Tuning a minibinder for a Ralstonia response regulator

The target is a putative two-component response regulator from Ralstonia solanacearum, possibly one domain of it: MLIAVVHPNIEEAAWMMRALRTEGYSAAHYANTREFLRSIKRDSHDLVMISDTASHVSLSKLPMLIRARLQQHTPLLLVGHNHDEDAVAAGLGAGADGYIALPISSALFAARVTALLRRVYPIRAARQTFMVGPYELNQREYRIKSR

The starting binder has 71 residues: MSAEEKIKEPIKSYLLNIKAQSEFTIGYVKDAYKKGDYEAIKKQLKRFPKTVKNKTEDLIEDIKEVLKKHQ

Modelled complex:
């Protein structure tokens, strides 16, 4: 799985990419939405994570504009320090699949990403769900129970 | 704003991208080596040069656009 991390702040982007790496995800960094949108001709991303500081466009419009350029079913997560519930709700209403409010622990961040990917890609994600530490197998029961 | 100042922004973005991607690749390869997952190592070592090539092409295109707008 390849996850796009669209974030202008290098320290926070590196933190996100390290959290994703520990779960076995591959990650590609983009400093802003323009760079990310250029990349979709060359790379297929399984998740797009966009900082609320990565674009001049408001949260109420950003997910719709990005989704118009993406494959129809690519999940989109917004990430940021914005605690304005109206702005976050507008972003979700515009087509984002979730919002992750920072700061949080790397474990919780990775858990939220994995939970979304499990719902969107249940066959592909089942292997990664049980690859924590030395464990490698037995995911059929969780896929049957998970919708 | 001068062309020289406008060129600094794409260069900064390029360096940020390369730094972030390099640190990720090094860490991913180290983790995969500890697990003995040599196919993951091979895939990342093939991906990283392609990423650098693509980011470099993007930088060149951005610089050309800046220079074109200043004429």
């Amino acid at each position: 799985m390849l996850i796009a991390v669209v974030h202008p702040n290098i320290e926070e982007a590196a933190w996100m990419m390290r959290a994703l790496r520990t779960e076995g995800y591959s990650a590609a960094h983009y400093a802003n939405t323009r760079e990310f949108l250029r990349s979709i001709k060359r790379d297929s991303h399984d998740l797009v994570m966009i900082s609320d500081t990565a674009s001049h466009v408001s949260l109420s419009k950003l997910p719709m504009l990005i989704r118009a350029r993406l494959q129809q079913h690519t999940p989109l997560l917004l990430v940021g320090h914005n605690h304005d519930e109206d702005a976050v709700a507008a972003g979700l209403g515009a087509g984002a699949d979730g919002y992750i409010a920072l700061p949080i622990s790397s474990a919780l961040f990775a858990a939220r990403v994995t939970a979304l990917l499990r719902r969107v890609y249940p066959i592909r994600a089942a292997r990664q769900t049980f690859m924590v530490g030395p464990y490698e197998l037995n995911q059929r029961e969780y896929r049957i129970k998970s919708r | 704003m001068s062309a020289e100042e406008k060129i600094k922004e794409p260069i900064k973005s390029y360096l940020l991208n390369i730094k972030a991607q390099s640190e990720f690749t090094i860490g991913y390869v180290k983790d995969a080596y500890k697990k003995g997952d040599y196919e993951a190592i091979k895939k990342q070592l093939k991906r990283f040069p392609k990423t650098v090539k693509n980011k470099t092409e993007d930088l060149i295109e951005d610089i050309k656009e800046v220079l074109k707008k200043h004429q």

The site spans a target helix bearing I10, M17 and R21, a strand running from S26 to Y30, and another helix bearing R34, E35, R38 and R42. The binder's helix 1 lies mainly against the first helix and the strand, while its helix 2 reaches from the strand to the arginines of the other helix. All structures and outcomes here are computed predictions, untested by experiment. Each mutant is built from, and compared with, the best design so far, called the incumbent. Substitutions are always in the binder.

1. How does the mutant with G to W at position 27 and D to Q at position 62 bind, compared with the starting design? It is predicted to bind far more weakly. W27 in helix 1 presses against target R18 and R21, while Q62 in helix 2 gives up the aspartate's salt bridges to target R34 and R38. The binder shifts, and its L16 leaves target I10. Added bulk, lost charge or both could be responsible.

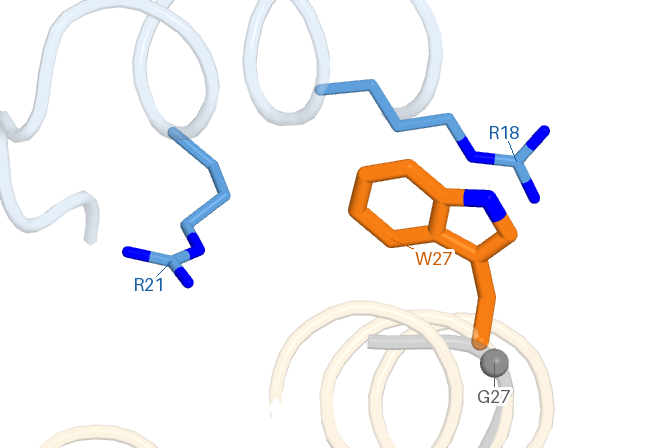
G to W at position 27 by target R18 and R21, with the old binder laid onto the new pose; close-ups show old side chains gray, new ones orange and target residues blue. In every panel, a dashed line is a polar contact in that particular model; the text follows the consensus of the predictions, so the two can differ.

2. Does N to E at position 54 make a better binder? No, it is predicted to be about the same, and the incumbent stays. This helix 2 residue still rests on target R42 and now forms a salt bridge with it. However, it also approaches the like charge of target D43, and binder E65 loses its bridge to target R34. The gain and the costs plausibly cancel.

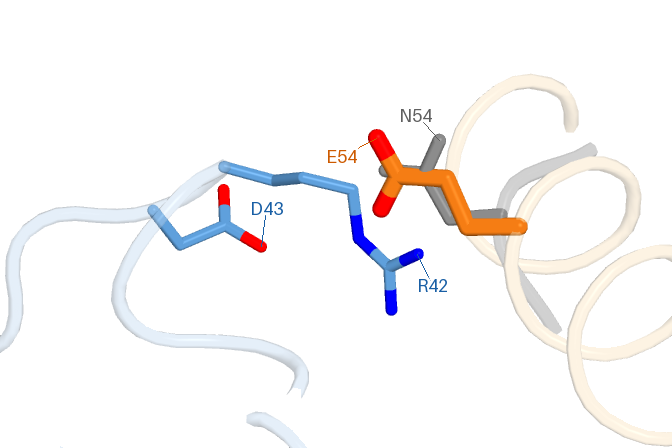
N to E at position 54, with target R42 and D43.

3. What do F to M at position 24 and D to Q at position 58 do to complex formation? It is predicted to be strongly disfavoured, and the mutant finds no reliable placement. In the incumbent, F24 lies across target M17, R21, S26 and A27, and D58 pairs with target R38 and R42. A flat ring and a charge disappear together, so their effects cannot be separated.

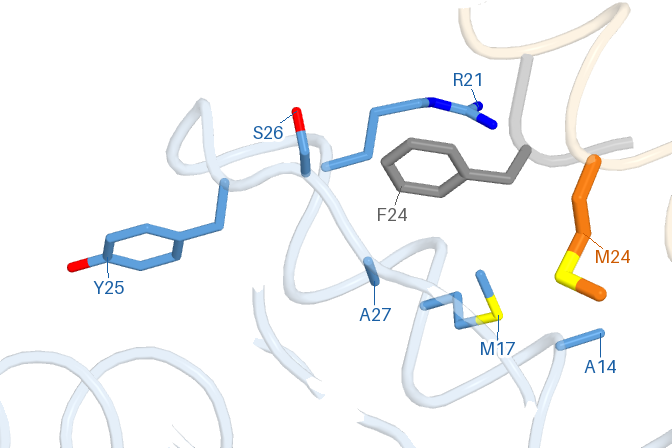
F to M at position 24, with target M17, R21, S26 and A27.

4. Do Y to D at position 28, D to N at position 31 and E to V at position 61 improve affinity? No, predicted affinity is far poorer, and the docking becomes uncertain. Binder Y28 normally rests against target R21 while D31 pairs with its charge; E61 only grazes target R38. Disturbing both the ring and the acid around R21 is a plausible cause, though no substitution is tested alone.

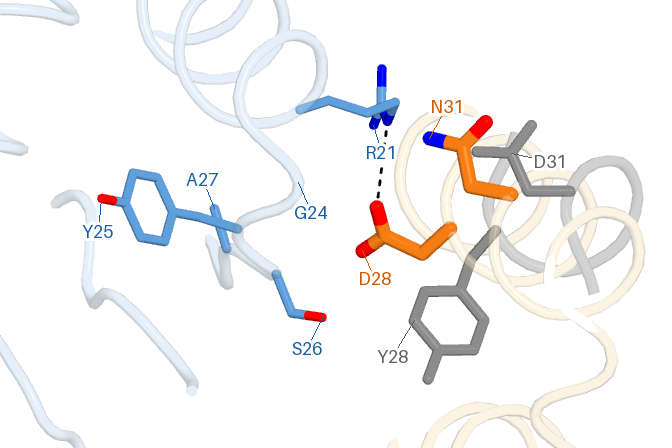
Y to D at position 28 and D to N at position 31, with target R21, Y25 and S26.

5. How does the mutant with A to L at position 20 bind, compared with the incumbent? It is predicted to bind more tightly and becomes the incumbent. Alanine, in the middle of helix 1, reaches only target H29. Leucine keeps that contact and extends to target I10, A14 and M17, probably covering a hydrophobic patch that alanine leaves open. Farther along, binder Y28 gains contact with target Y25 and S26.

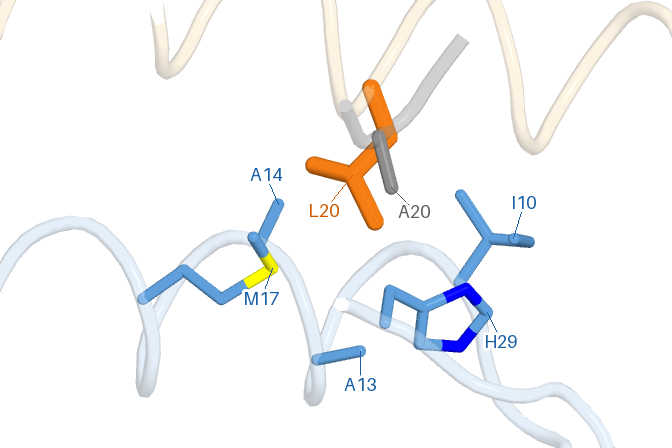
A to L at position 20, with target I10, A14, M17 and H29.

6. Do F to A at position 24, D to Q at position 31 and E to D at position 61 make a better binder? No, a far worse one by prediction. A24 merely brushes target M17 and R21, leaving the ring's place largely empty. Q31 trades a salt bridge with target R21 for packing and a hydrogen bond to its backbone, and D61 has no lasting contact. The missing ring is a likely contributor, but it is not isolated.

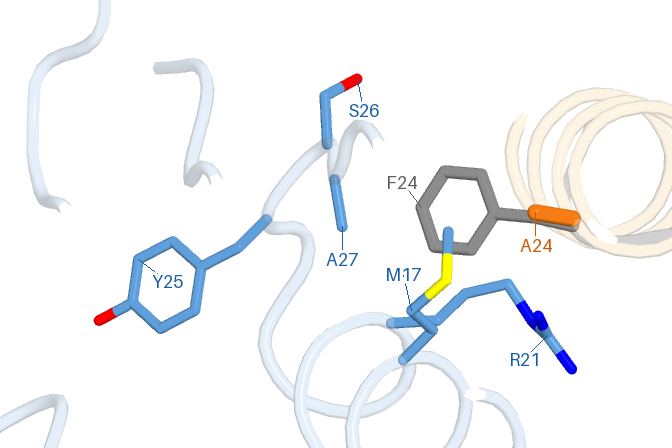
F to A at position 24, with target M17, R21, S26 and A27.

7. What happens to complex formation with L to I at position 20, F to I at position 24 and E to Q at position 61? It is predicted to be strongly disfavoured. I20 keeps target I10 and A14 but loses M17 and H29; I24 keeps only M17; Q61 makes no steady contact. Binder Q21 also loses its hydrogen bonds to the target strand. Isoleucine branches close to the backbone, so these losses suggest that shape matters here as well as hydrophobicity.

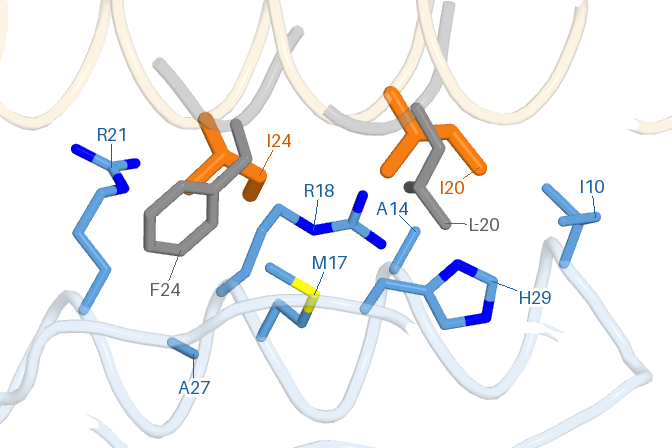
L to I at position 20 and F to I at position 24, with target I10, A14, M17 and H29.

8. Do N to S at position 17 and N to H at position 54 improve affinity? Yes, predicted affinity is better, and both are carried forward. S17 retains the hydrogen bond to target H29 but drops the one to E35, while H54 rests on target R42 as asparagine does. Binder L20 now also touches target A13. A smaller residue at 17 may let helix 1 settle closer, but the contacts do not clearly explain the gain.

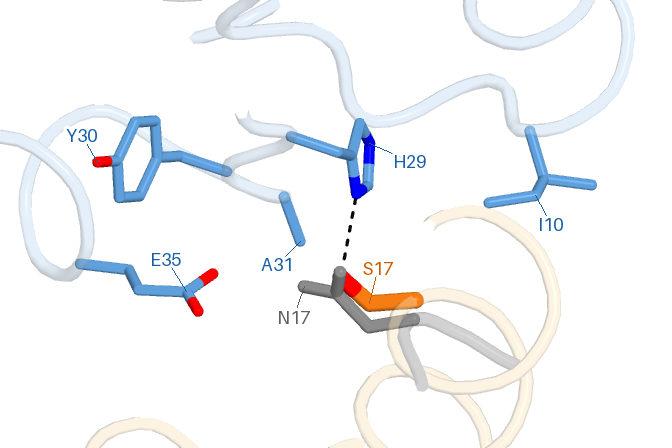
N to S at position 17, with target H29 and E35.

9. How does the mutant with L to A at position 20 and H to N at position 54 compare in binding? It is predicted to bind more weakly. Both positions return to their starting residues. A20 only skims target I10 and M17 and loses the rest of leucine's patch, whereas N54 still lies against target R42. This agrees with the benefit of leucine in mutant 5, although position 54 may contribute too.

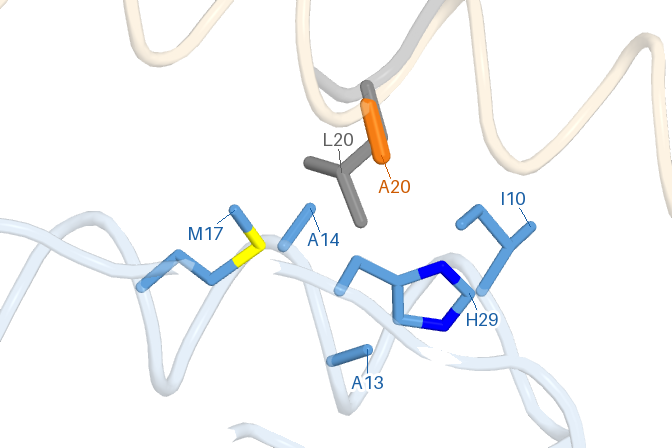
L to A at position 20, with target I10, A13, A14, M17 and H29.

10. Do Y to W at position 28 and R to L at position 47 make a better binder? No, the prediction is a worse one. W28 keeps tyrosine's contacts with target R21, Y25 and S26 and adds G24. In helix 2, L47 loses the arginine's contact with target L2, and binder D58 no longer packs against target R38. The broader ring may be unhelpful itself, or outweighed by those losses.

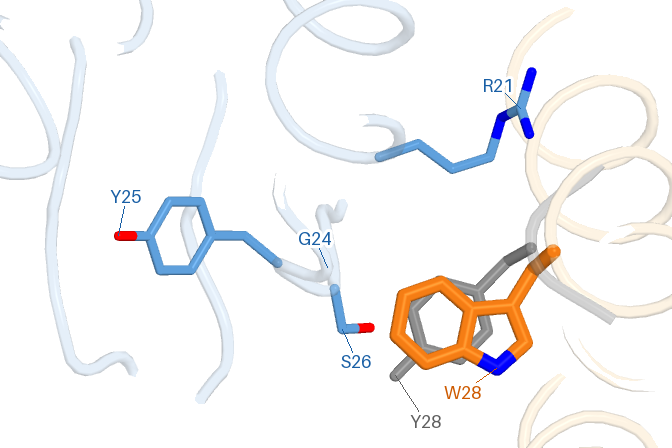
Y to W at position 28, with target R21, G24, Y25 and S26.

11. What does Y to A at position 14 do to complex formation? It is predicted to be essentially unaffected, so the incumbent stays. Neither residue at this helix 1 position makes a lasting contact with the target, which probably explains why so large a side chain can go.

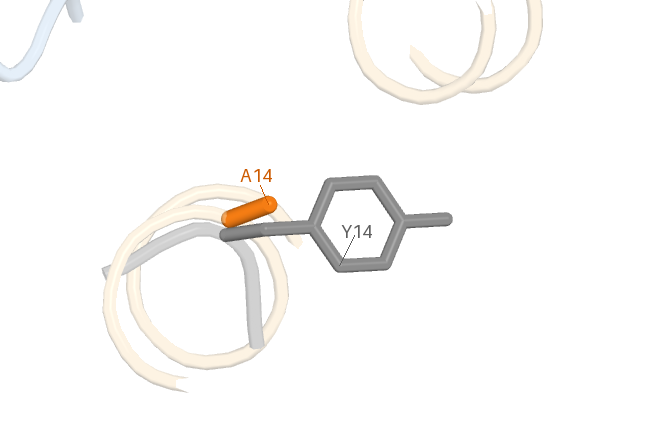
Y to A at position 14, with no target residue near enough to draw.

12. Do P to A at position 10, Q to D at position 44 and D to S at position 58 improve affinity? Yes, predicted affinity is better, and this mutant becomes the incumbent. S58 gives up salt bridges to target R38 and R42, but hydrogen-bonds to R38 and removes a negative charge near target E35. Binder H54 gains contact with target R38, S39 and the backbone of E35. D44 keeps a hydrogen bond to target S26. A10 has no steady contact, though alanine generally suits a helix better than proline. Relieved repulsion and a closer fit are plausible, but the credit belongs to the set.

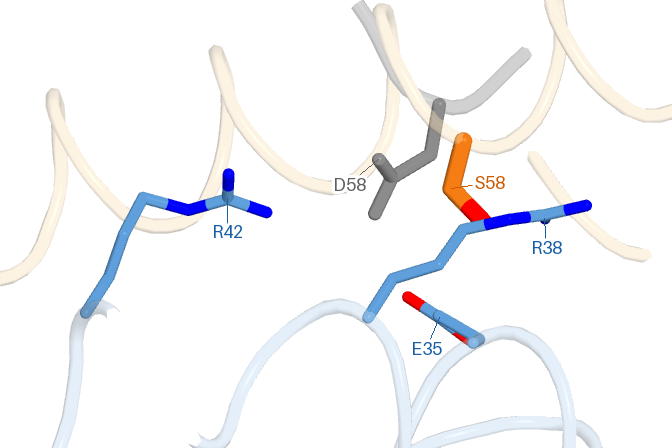
D to S at position 58, with target E35, R38 and R42.

13. How does the mutant with Q to I at position 21, H to K at position 54 and D to Q at position 62 bind? Far more weakly, by prediction, with no dependable pose. Isoleucine cannot make Q21's side-chain hydrogen bonds to the backbone of target A27 and H29. K54 puts a positive charge where histidine meets target R38 and R42, and Q62 removes the acid paired with target R34 and R38. Any of these could matter.

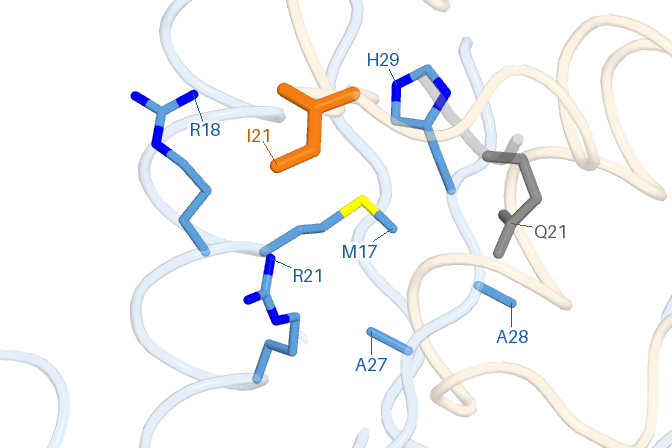
Q to I at position 21, laid onto the earlier design's pose, with target A27, A28 and H29.

14. Do S to T at position 17 and K to D at position 55 make a better binder? No, it is predicted to be far worse. T17 keeps the hydrogen bond to target H29 and adds packing there. K55 in helix 2 bonds to that histidine's backbone and pairs with target E35; D55 loses both interactions and sets acid against acid. The charge reversal looks the likelier cause, though threonine's added bulk is not excluded.

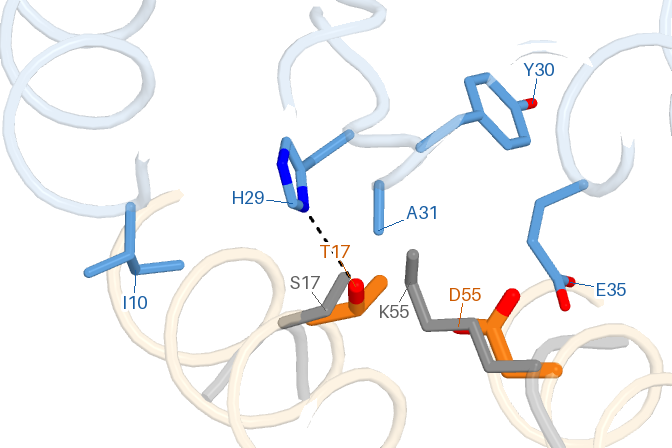
S to T at position 17 and K to D at position 55, with target H29 and E35.

15. How does L to Y at position 16 affect complex formation? It is predicted to make little difference, and leucine stays. Both side chains lie against target I10 from helix 1. The ring finds no additional partner, so its extra size apparently brings no benefit.

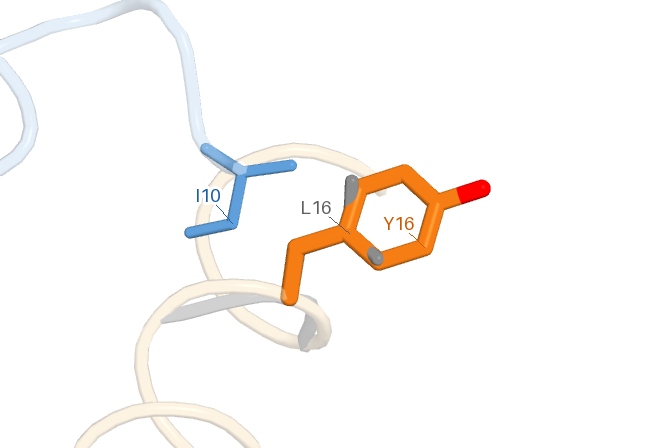
L to Y at position 16, with target I10.

16. Does E to L at position 57 improve affinity? No, predicted affinity is about equal, and the incumbent stands. Glutamate only brushes target R42, and leucine makes no stable contact. This helix 2 position seems too peripheral for the charge to count.

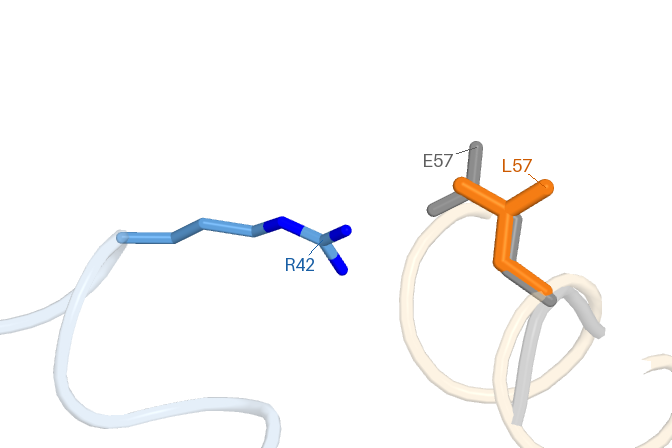
E to L at position 57, with target R42.

17. How does the mutant with L to K at position 20 and F to Y at position 24 bind? It is predicted to bind far more weakly, and cannot be placed with confidence. Lysine brings a charge to the position that covers target I10, A13, A14 and M17. Tyrosine adds a hydroxyl to the ring lying on target M17 and A27. Burying polar groups here is probably costly, but their shares are unknown.

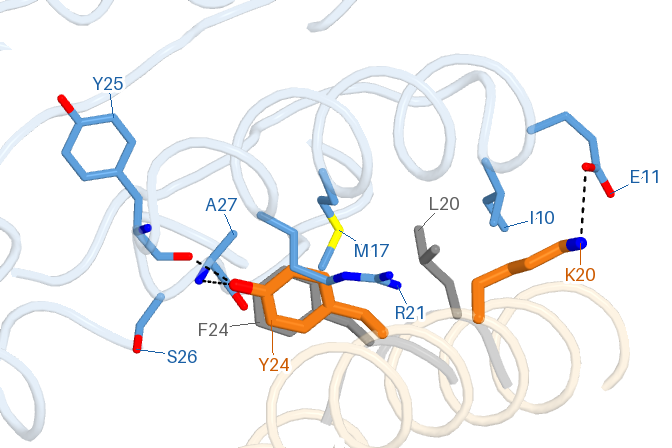
L to K at position 20 and F to Y at position 24, with target I10, M17, R21 and A27.

18. Do S to N at position 17, E to D at position 61 and E to Q at position 65 make a better binder? No, a far worse one is predicted. N17 touches target H29 without serine's hydrogen bond. D61 gains a salt bridge to target R38, while Q65 loses one to the same arginine. Crowding at 17 or lost charge at 65 may contribute, but these modest contact changes do not explain so large a drop.

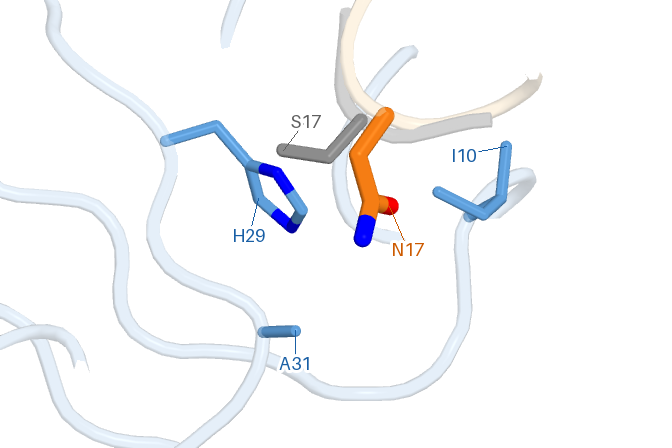
S to N at position 17, with target I10, H29 and A31.

19. What do S to G at position 17 and K to A at position 35 do to complex formation? It is predicted to be about the same, so the incumbent stays. G17 loses the hydrogen bond to target H29, although binder K55 gains one. A35 gives up only a glancing contact with target G24. Small size at 17 may therefore matter more than serine's hydroxyl.

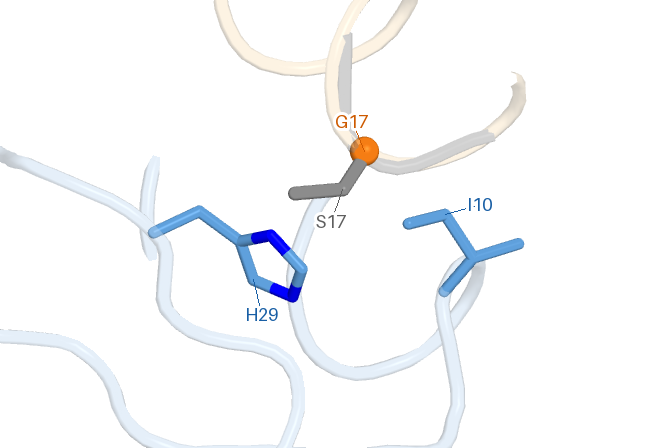
S to G at position 17, with target I10 and H29.

The best design overall is mutant 12, which also carries the substitutions from mutants 5 and 8. It has a confidently modelled interface and is predicted to bind far better than the start: MSAEEKIKEAIKSYLLSIKLQSEFTIGYVKDAYKKGDYEAIKKDLKRFPKTVKHKTESLIEDIKEVLKKHQ

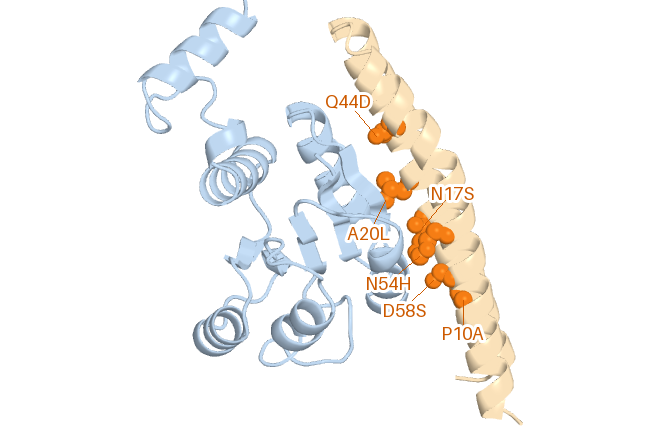
The final complex, with the target pale blue, the binder pale orange and side chains that differ from the start as orange spheres.

On helix 1, the predictions favor leucine at 20 over the target's I10, A13, A14 and M17 patch, the only gain traced to a single substitution. They also favor keeping phenylalanine at 24, since every mutant replacing it fares far worse, though always alongside other changes. Around this core, they support a small residue at 17, glutamine at 21 to bond with the target strand, and tyrosine at 28 with aspartate at 31 beside target R21.

On helix 2, the favored design has D44 and R47 by target S26, H54 and a small, neutral S58 by target R38, and K55 against target E35. Acids at 62 and 65 meet the target's R34 and R38 region. Most of these preferences rest on combined substitutions.

The predictions argue against shrinking or adding polarity to the core at 20 and 24, putting isoleucines there, placing acids near target E35, or neutralizing 62. Binder positions 14, 16 and 57 tolerate the substitutions tried, without predicted gain.